# Shaping a minibinder against an archease domain

The target is an archease domain-containing protein from the Terrabacteria group.

Target sequence: MRSFEVINHTADVGILAHGSTLPELFETMAEGLFSFIVDAGSVESRVRLERRVEADDLEELLVAWLNSLITMLSAESFVPKTFVVDEVSENRLRATVHGEPVDPVRHRFRLDVKAATYHMLEISESGGGWSARVIFDV

Starting binder: MTKEEALEELKKRFPGNKEAMAILDQLANLSRINQVLVKQMSKIAKKEDEESQELFDRYVEFLRNQ

Here is the predicted structure of the unmutated complex.
């Protein structure tokens, strides 16, 4: 017997983030993302991990950055709390991510975010700094 | 068997296991299933025995259908 069923359900979460600098924008977007995923007060910064991300342009870099953080949680069971972008250009990012391994007793989880998407993706620079809009698949 | 009956039976299979209780409580109170918690609980249930894993898999099905 073979069967399948189409489940039509769309629930997206979006973040509009601002930063005075490009590193701050990437940091702030990551903070916003994880504010949906887990109660930050339940997570301690016990461990630091380096992340390196490369992409073909800045928009792809932002999506790759956020998806790498989602994968740290989903695949590596590490809960990010603090994000320090050490280097960022149009095609490359190096960051230090502080957090700790998942602890189901202490950590209070919220929304499960599957991926950052390209839907309505926008990143721009103006006289007030940097802004970005990212829609996440939940 | 109902979702609530499955949950209560799961809790009985892990007496004194603080991690299992914390995971099950969170899963029961969240409006959407959380895959991080499911992964962690699946590891605990699989380590216990096949019946625990099957019961947890059934509970997850209840959560997905709500």

Every structure and outcome here is a computed prediction, and none has been checked by experiment.

## The binder's loop and its flanking helices

Q: The first candidate changes binder isoleucine 23 to valine, leucine 30 to tryptophan and arginine 32 to tyrosine. Does predicted binding go down?

A: Yes, it goes down, and the starting design remains the current lead. There, Ile23 rests on target Pro104, Leu30 lies against target Arg110, and Arg32 grazes target Ala11 and Leu111. The candidate yields no reliable pose, so we cannot tell which substitution is responsible.

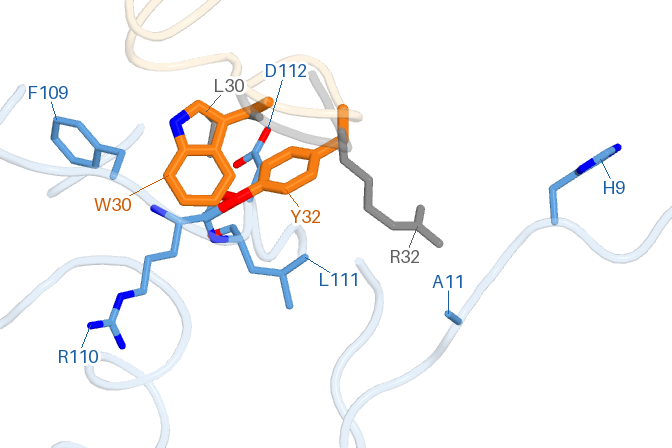
Binder positions 30 (leucine to tryptophan) and 32 (arginine to tyrosine) near target Phe109, Arg110 and Leu111, with old side chains gray, new ones orange and target residues blue. Each close-up shows one of several predicted models, with close polar atoms joined by dashes; the text goes by what most predictions agree on, which may be fewer bonds.

Q: Changing leucine 30 to phenylalanine and arginine 32 to lysine would impair predicted recognition. True?

A: Not true; it stays about steady, and the current lead stands. Phe30 keeps the contact with target Arg110 and reaches Phe109, while Lys32 hydrogen-bonds to the backbone of target Val138. However, binder Gln35 stops packing against target Asp112, and binder Val36 leaves target Val102. The gains and losses may cancel.

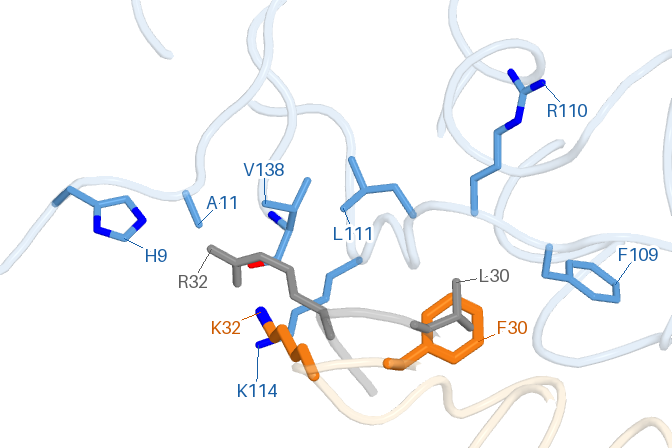
Leucine 30 to phenylalanine and arginine 32 to lysine, with target Phe109, Arg110, Leu111 and Val138.

Q: Are glutamate 19 to glutamine, asparagine 34 to glutamine and valine 36 to threonine together predicted to strengthen or weaken binding?

A: To weaken it, so none is kept. Glu19 only skims the target, but Asn34 hydrogen-bonds to the backbone of target Arg110, and Val36 nestles against target Leu73, Val102 and Phe109. A longer amide or a hydroxyl among those nonpolar residues could each hurt, though the new pose is too uncertain to say.

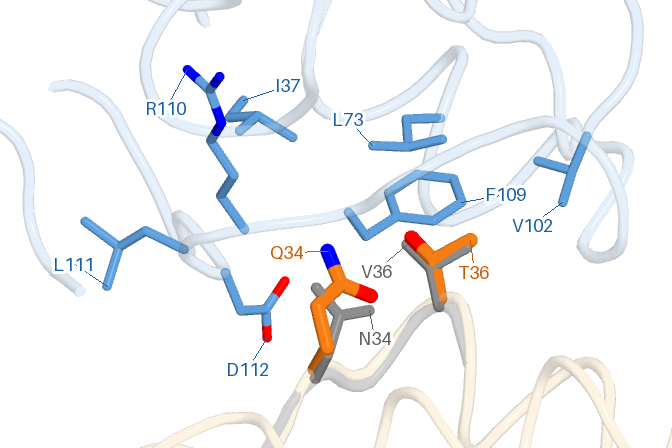
Asparagine 34 to glutamine and valine 36 to threonine, with target Leu73, Val102, Phe109 and Arg110.

## Along helix 3 and into the loop

Q: Would glutamate 48 to lysine make binding weaker or stronger in the model?

A: Stronger, most likely, and this candidate becomes the current lead. Neither side chain at this helix 3 position steadily touches the target, so contacts do not explain the gain. The charge reversal might act on the binder's own fold or through longer-range electrostatics.

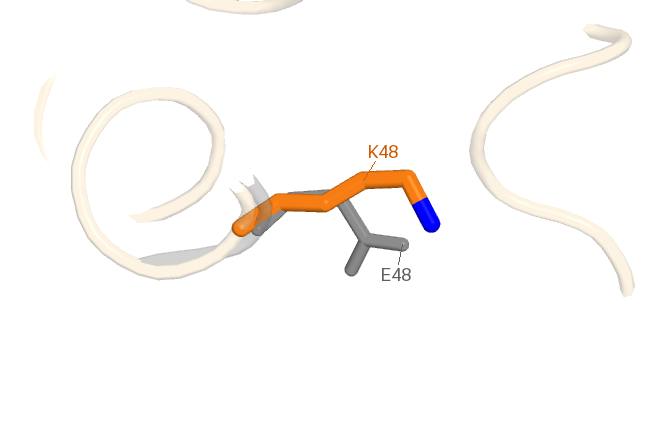
Glutamate 48 to lysine, with no target residue close enough to be drawn.

Q: What is the expected effect of asparagine 34 to methionine with lysine 43 to glutamate?

A: They are expected to diminish binding greatly, and both are dropped. No dependable pose emerges. Methionine cannot reproduce the asparagine amide's hydrogen bond to the backbone of target Arg110, which makes it a plausible cause. Lys43 has no stable target contact, but its charge reversal could also contribute.

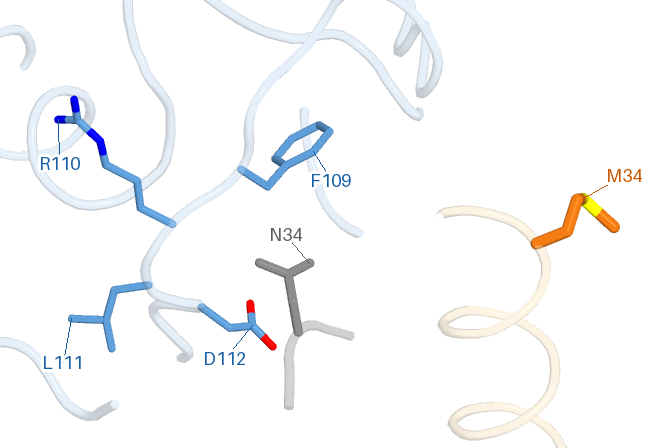
Asparagine 34 to methionine, overlaid on the current lead's pose, beside target Phe109, Arg110, Leu111 and Asp112.

Q: With leucine 30 to glutamate and glutamine 40 to lysine, is predicted affinity lost or gained?

A: A great deal is lost, and the current lead stays. Leu30 lay against target Arg110, and Gln40 against target Val102 and Pro104. Charged groups are costly to strip of water, which may matter at either site, but the model cannot place this candidate with confidence.

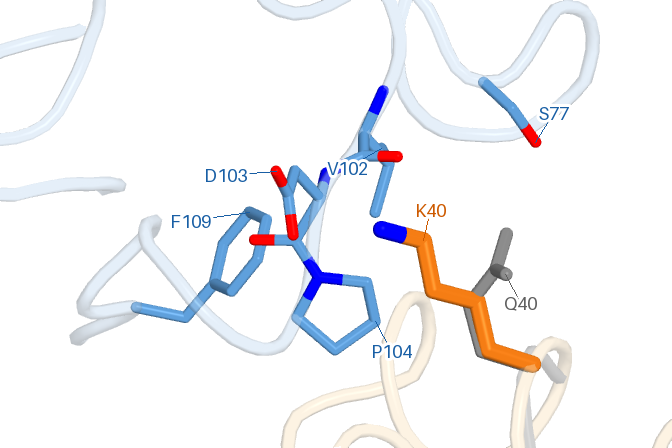
Glutamine 40 to lysine, overlaid on the current lead's pose, near target Ser77, Val102 and Pro104.

Q: After glutamine 35 to serine, does predicted binding fall?

A: No, it stays about level, and the substitution is not adopted here. Both residues hydrogen-bond to target Asp112 through their own backbone. Serine trades glutamine's packing on that aspartate for a side-chain hydrogen bond, apparently an even exchange.

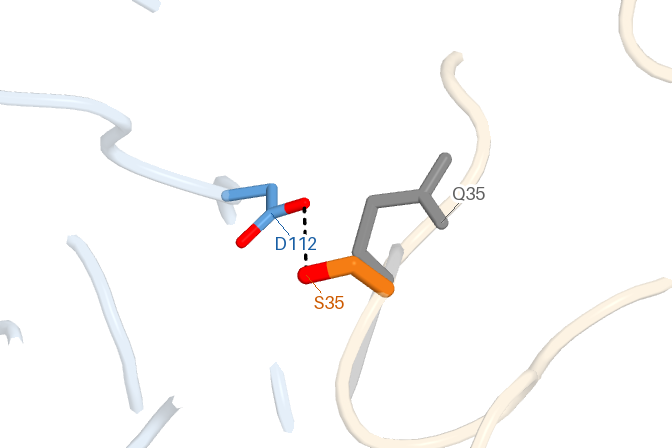
Glutamine 35 to serine beside target Asp112.

## Around target Pro104, Phe109 and Asp112

Q: Glutamate 19 to threonine with aspartate 57 to glutamate would impair modelled recognition. True?

A: Not true; recognition improves, and both enter the current lead. In helix 2, Glu19 merely brushed target Pro104 and Val105, whereas Thr19 settles on Pro104. A small, uncharged side chain plausibly suits the proline ring. Position 57, in helix 4, has no steady target contact either way, though it may share the credit.

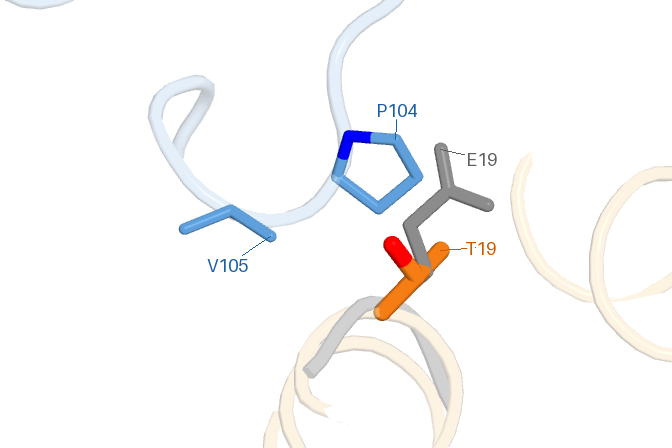
Glutamate 19 to threonine next to target Pro104 and Val105.

Q: Are arginine 32 to lysine and leucine 37 to methionine predicted to strengthen binding or weaken it?

A: To weaken it, and neither is retained. This time lysine, like arginine, only grazes target Leu111 and Val138. Met37 keeps leucine's contact with target Phe109 and adds Pro104, so the contacts do not account for the loss. Methionine's greater flexibility is one possible cost.

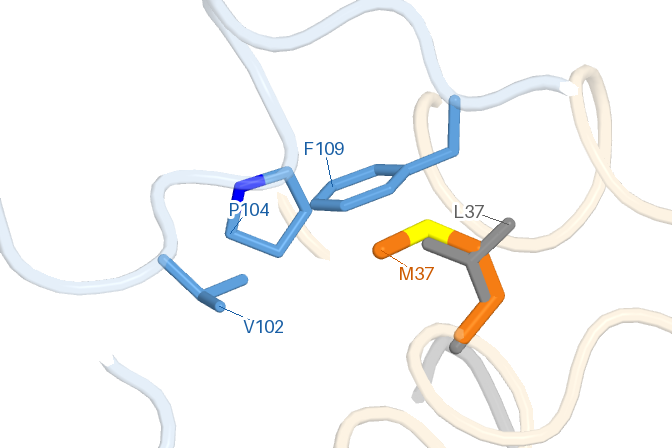
Leucine 37 to methionine among target Val102, Pro104 and Phe109.

Q: Would isoleucine 33 to valine with leucine 37 to glutamate give weaker or stronger predicted binding?

A: Much weaker, most likely, with no trustworthy pose, so the current lead holds. Ile33 hardly meets target Asp112, and valine is a conservative replacement. Leu37, however, covers target Phe109. Putting a carboxylate against that aromatic ring seems the likelier problem, although it is not tested alone.

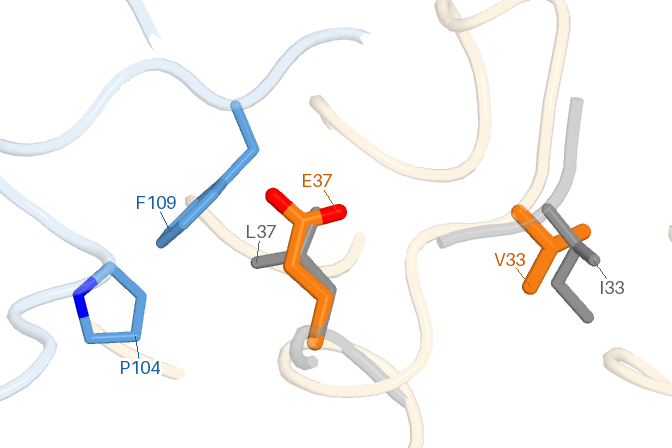
Isoleucine 33 to valine and leucine 37 to glutamate, overlaid on the current lead's pose, with target Pro104 and Phe109.

Q: What effect should we expect from isoleucine 33 to alanine, glutamine 35 to serine and phenylalanine 62 to alanine?

A: They are expected to diminish binding and are set aside. Ser35 again hydrogen-bonds to target Asp112, which Ala33, like isoleucine, scarcely reaches. Position 62 has no lasting target contact. Since the serine was neutral alone, suspicion falls on the alanines, which may remove hydrophobic support within the binder.

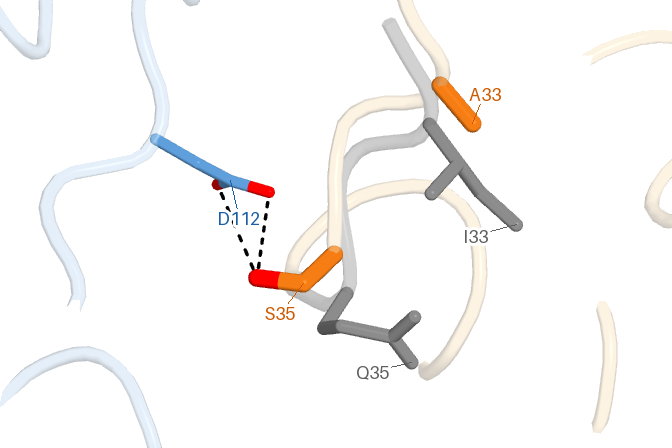
Isoleucine 33 to alanine and glutamine 35 to serine near target Asp112.

## Helices 2 and 3 at the target's loop

Q: Does lysine 18 to methionine lose or gain affinity in the prediction?

A: It loses affinity, so Lys18 stays. Lysine only brushes target Val105, while methionine packs against it. That looks like a good nonpolar match, and the contacts leave the decline unexplained. Perhaps this position at the rim prefers a side chain that is comfortable in water.

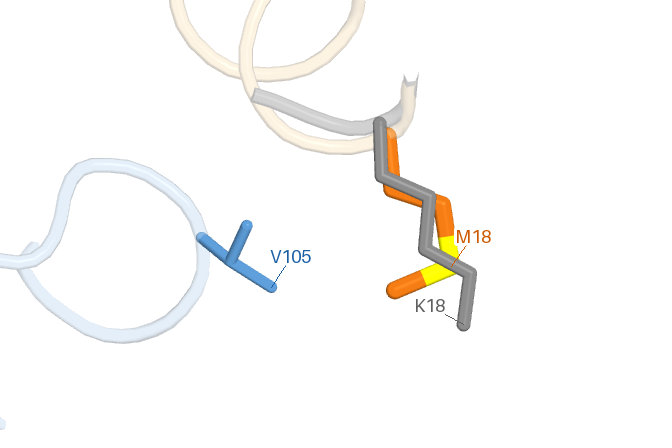
Lysine 18 to methionine beside target Val105.

Q: After glutamate 8 to alanine, glutamine 35 to serine and lysine 47 to glutamate, does predicted binding go down?

A: No, it goes up, and all three join the current lead. Ser35 engages target Asp112 through both backbone and side chain, as before. Positions 8 and 47 make no steady target contact. Serine alone made little difference earlier, so the gain may come from those distant substitutions or from the combination.

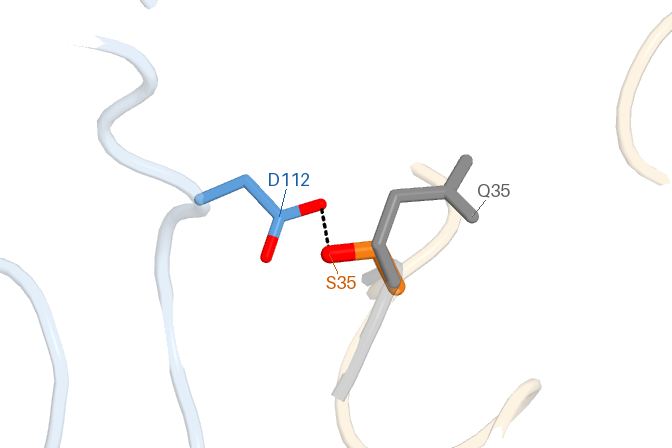
Glutamine 35 to serine with target Asp112.

Q: Isoleucine 23 to tyrosine with glutamine 40 to glutamate would impair predicted recognition. True?

A: True, and both are discarded. Tyr23 extends from target Pro104 to Val102, and binder Ala22 also meets Pro104. But Glu40 gives up glutamine's packing on Val102 and Pro104, making a hydrogen bond to target Ser77 instead, and binder Val36 loses Val102. The larger ring and new charge may disturb a patch that already fitted well.

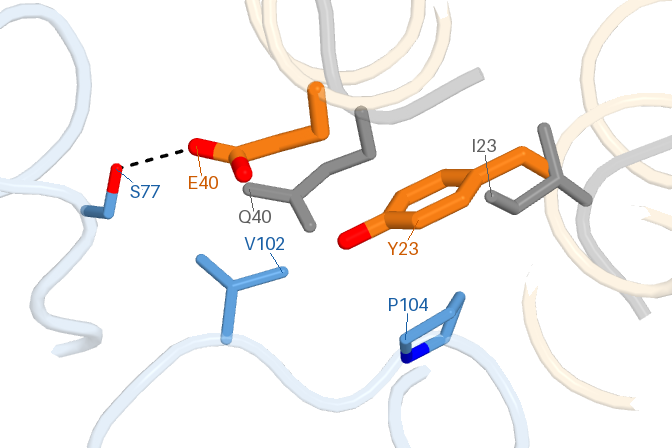
Isoleucine 23 to tyrosine and glutamine 40 to glutamate, with target Ser77, Val102 and Pro104.

Q: Are lysine 18 to glutamate and serine 31 to glycine predicted to strengthen or weaken binding?

A: To strengthen it, and both are carried forward. Glu18 rests on target Val105, which lysine only skimmed. Methionine made that contact too and fared worse, so packing alone is an unlikely explanation. Glutamate's charge may help, or Gly31, with no steady target contact, may ease the shape of the binder's loop.

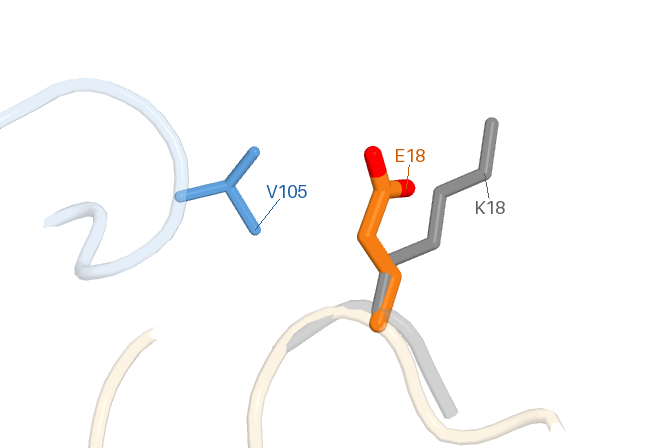
Lysine 18 to glutamate next to target Val105.

## From target Val105 to Asp112

Q: Would glutamine 26 to arginine with valine 36 to isoleucine bind more weakly or more strongly in the model?

A: Far more weakly, most likely, so the current lead is unchanged. Gln26 hydrogen-bonds to the backbone of target Pro104, His107 and Phe109 and lies against Arg108. Arg26 bonds to the backbone of Val105 and His107 instead. Binder Glu18 loses Val105, though binder Arg32 gains a bond to the target's Arg110 backbone.

Ile36 keeps valine's partners, which points toward position 26. Glutamine's amide can both donate and accept hydrogen bonds, whereas arginine's longer side chain only donates.

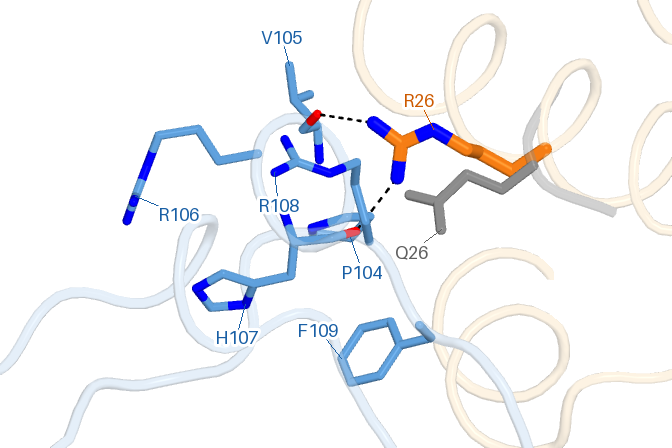
Glutamine 26 to arginine along the target's Pro104 to Phe109 stretch.

Q: What is the expected effect of isoleucine 23 to phenylalanine, isoleucine 33 to asparagine and asparagine 34 to glutamine?

A: They are expected to diminish binding sharply, and none is kept. Phe23 adds target Val102 to its Pro104 contact, binder Ala22 reaches Pro104, and binder Gln40 hydrogen-bonds to target Ser77. Position 33 still only grazes target Asp112. Gln34, however, leans on Asp112 and loses asparagine's bond to the Arg110 backbone. That loss may outweigh the additions, since every candidate replacing Asn34 declines, though always alongside other substitutions.

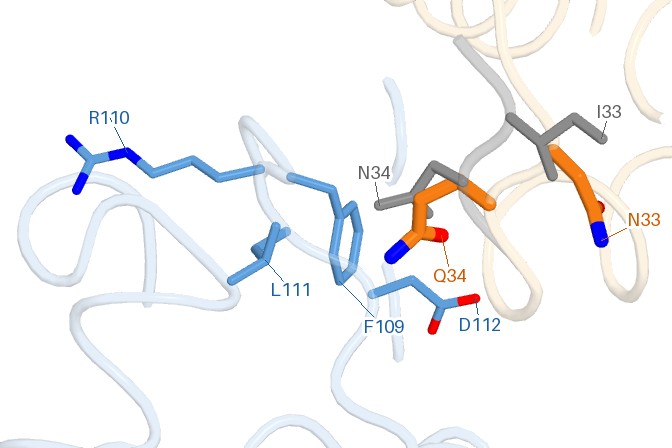
Isoleucine 33 to asparagine and asparagine 34 to glutamine, with target Arg110, Leu111 and Asp112.

Q: With glutamate 18 to isoleucine and arginine 32 to tyrosine, is predicted affinity lost or gained?

A: It is lost, and the current lead remains. Ile18 sits on target Val105 as glutamate does, while Tyr32 brushes target Arg110 as well as the Leu111 that arginine skimmed. These contacts offer no clear cause, but the result echoes the earlier decline with a hydrophobic residue at position 18.

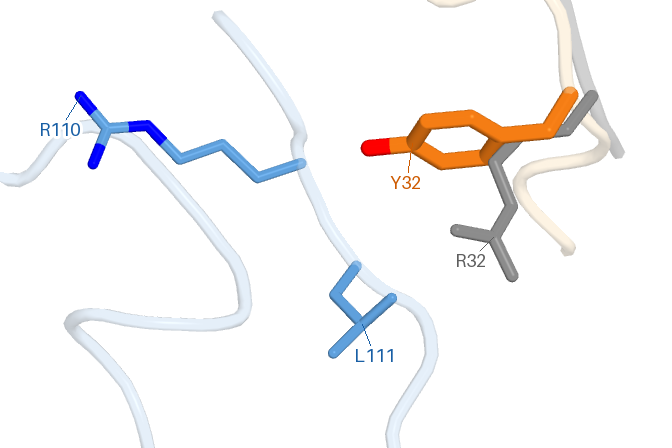
Arginine 32 to tyrosine near target Arg110 and Leu111.

## What this target asks of a binder

The best design overall is the candidate that introduced Glu18 and Gly31. It also carries Ala8, Thr19, Ser35, Glu47, Lys48 and Glu57. Its interface is confidently modelled, and its predicted binding is far better than the starting design's.

Final binder: MTKEEALAELKKRFPGNETAMAILDQLANLGRINSVLVKQMSKIAKEKDEESQELFERYVEFLRNQ

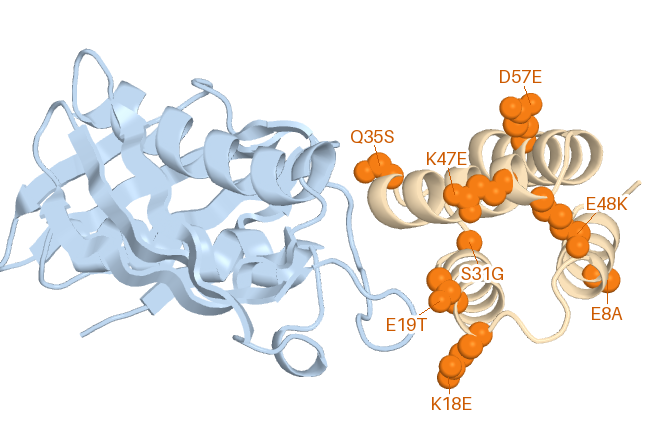
The whole final complex, with the target pale blue, the binder pale orange and side chains that differ from the start as orange spheres.

The predictions favor neutral amides that reach the target's exposed backbone: binder Gln26 for Pro104, His107 and Phe109, and the shorter Asn34 for Arg110. Binder Lys39 adds a bond to the backbone of target Ser74, and serine or glutamine at position 35 serves target Asp112.

They also favor modest aliphatic side chains on the nonpolar surface formed by target Leu73, Val102, Pro104, Val105 and Phe109. Binder Ala22, Ile23, Val36 and Leu37 provide these, supported by uncharged Thr19 and Gln40. At the rim, glutamate appears to suit binder position 18 better than a hydrophobic residue does.

They disfavor replacing binder Gln26 or Asn34, placing charges at 37 or 40, and putting aromatic rings at 23, although each of these lessons comes from combined substitutions. Extra contacts alone do not reliably improve predicted binding, and positions away from the target, such as 48, can matter too.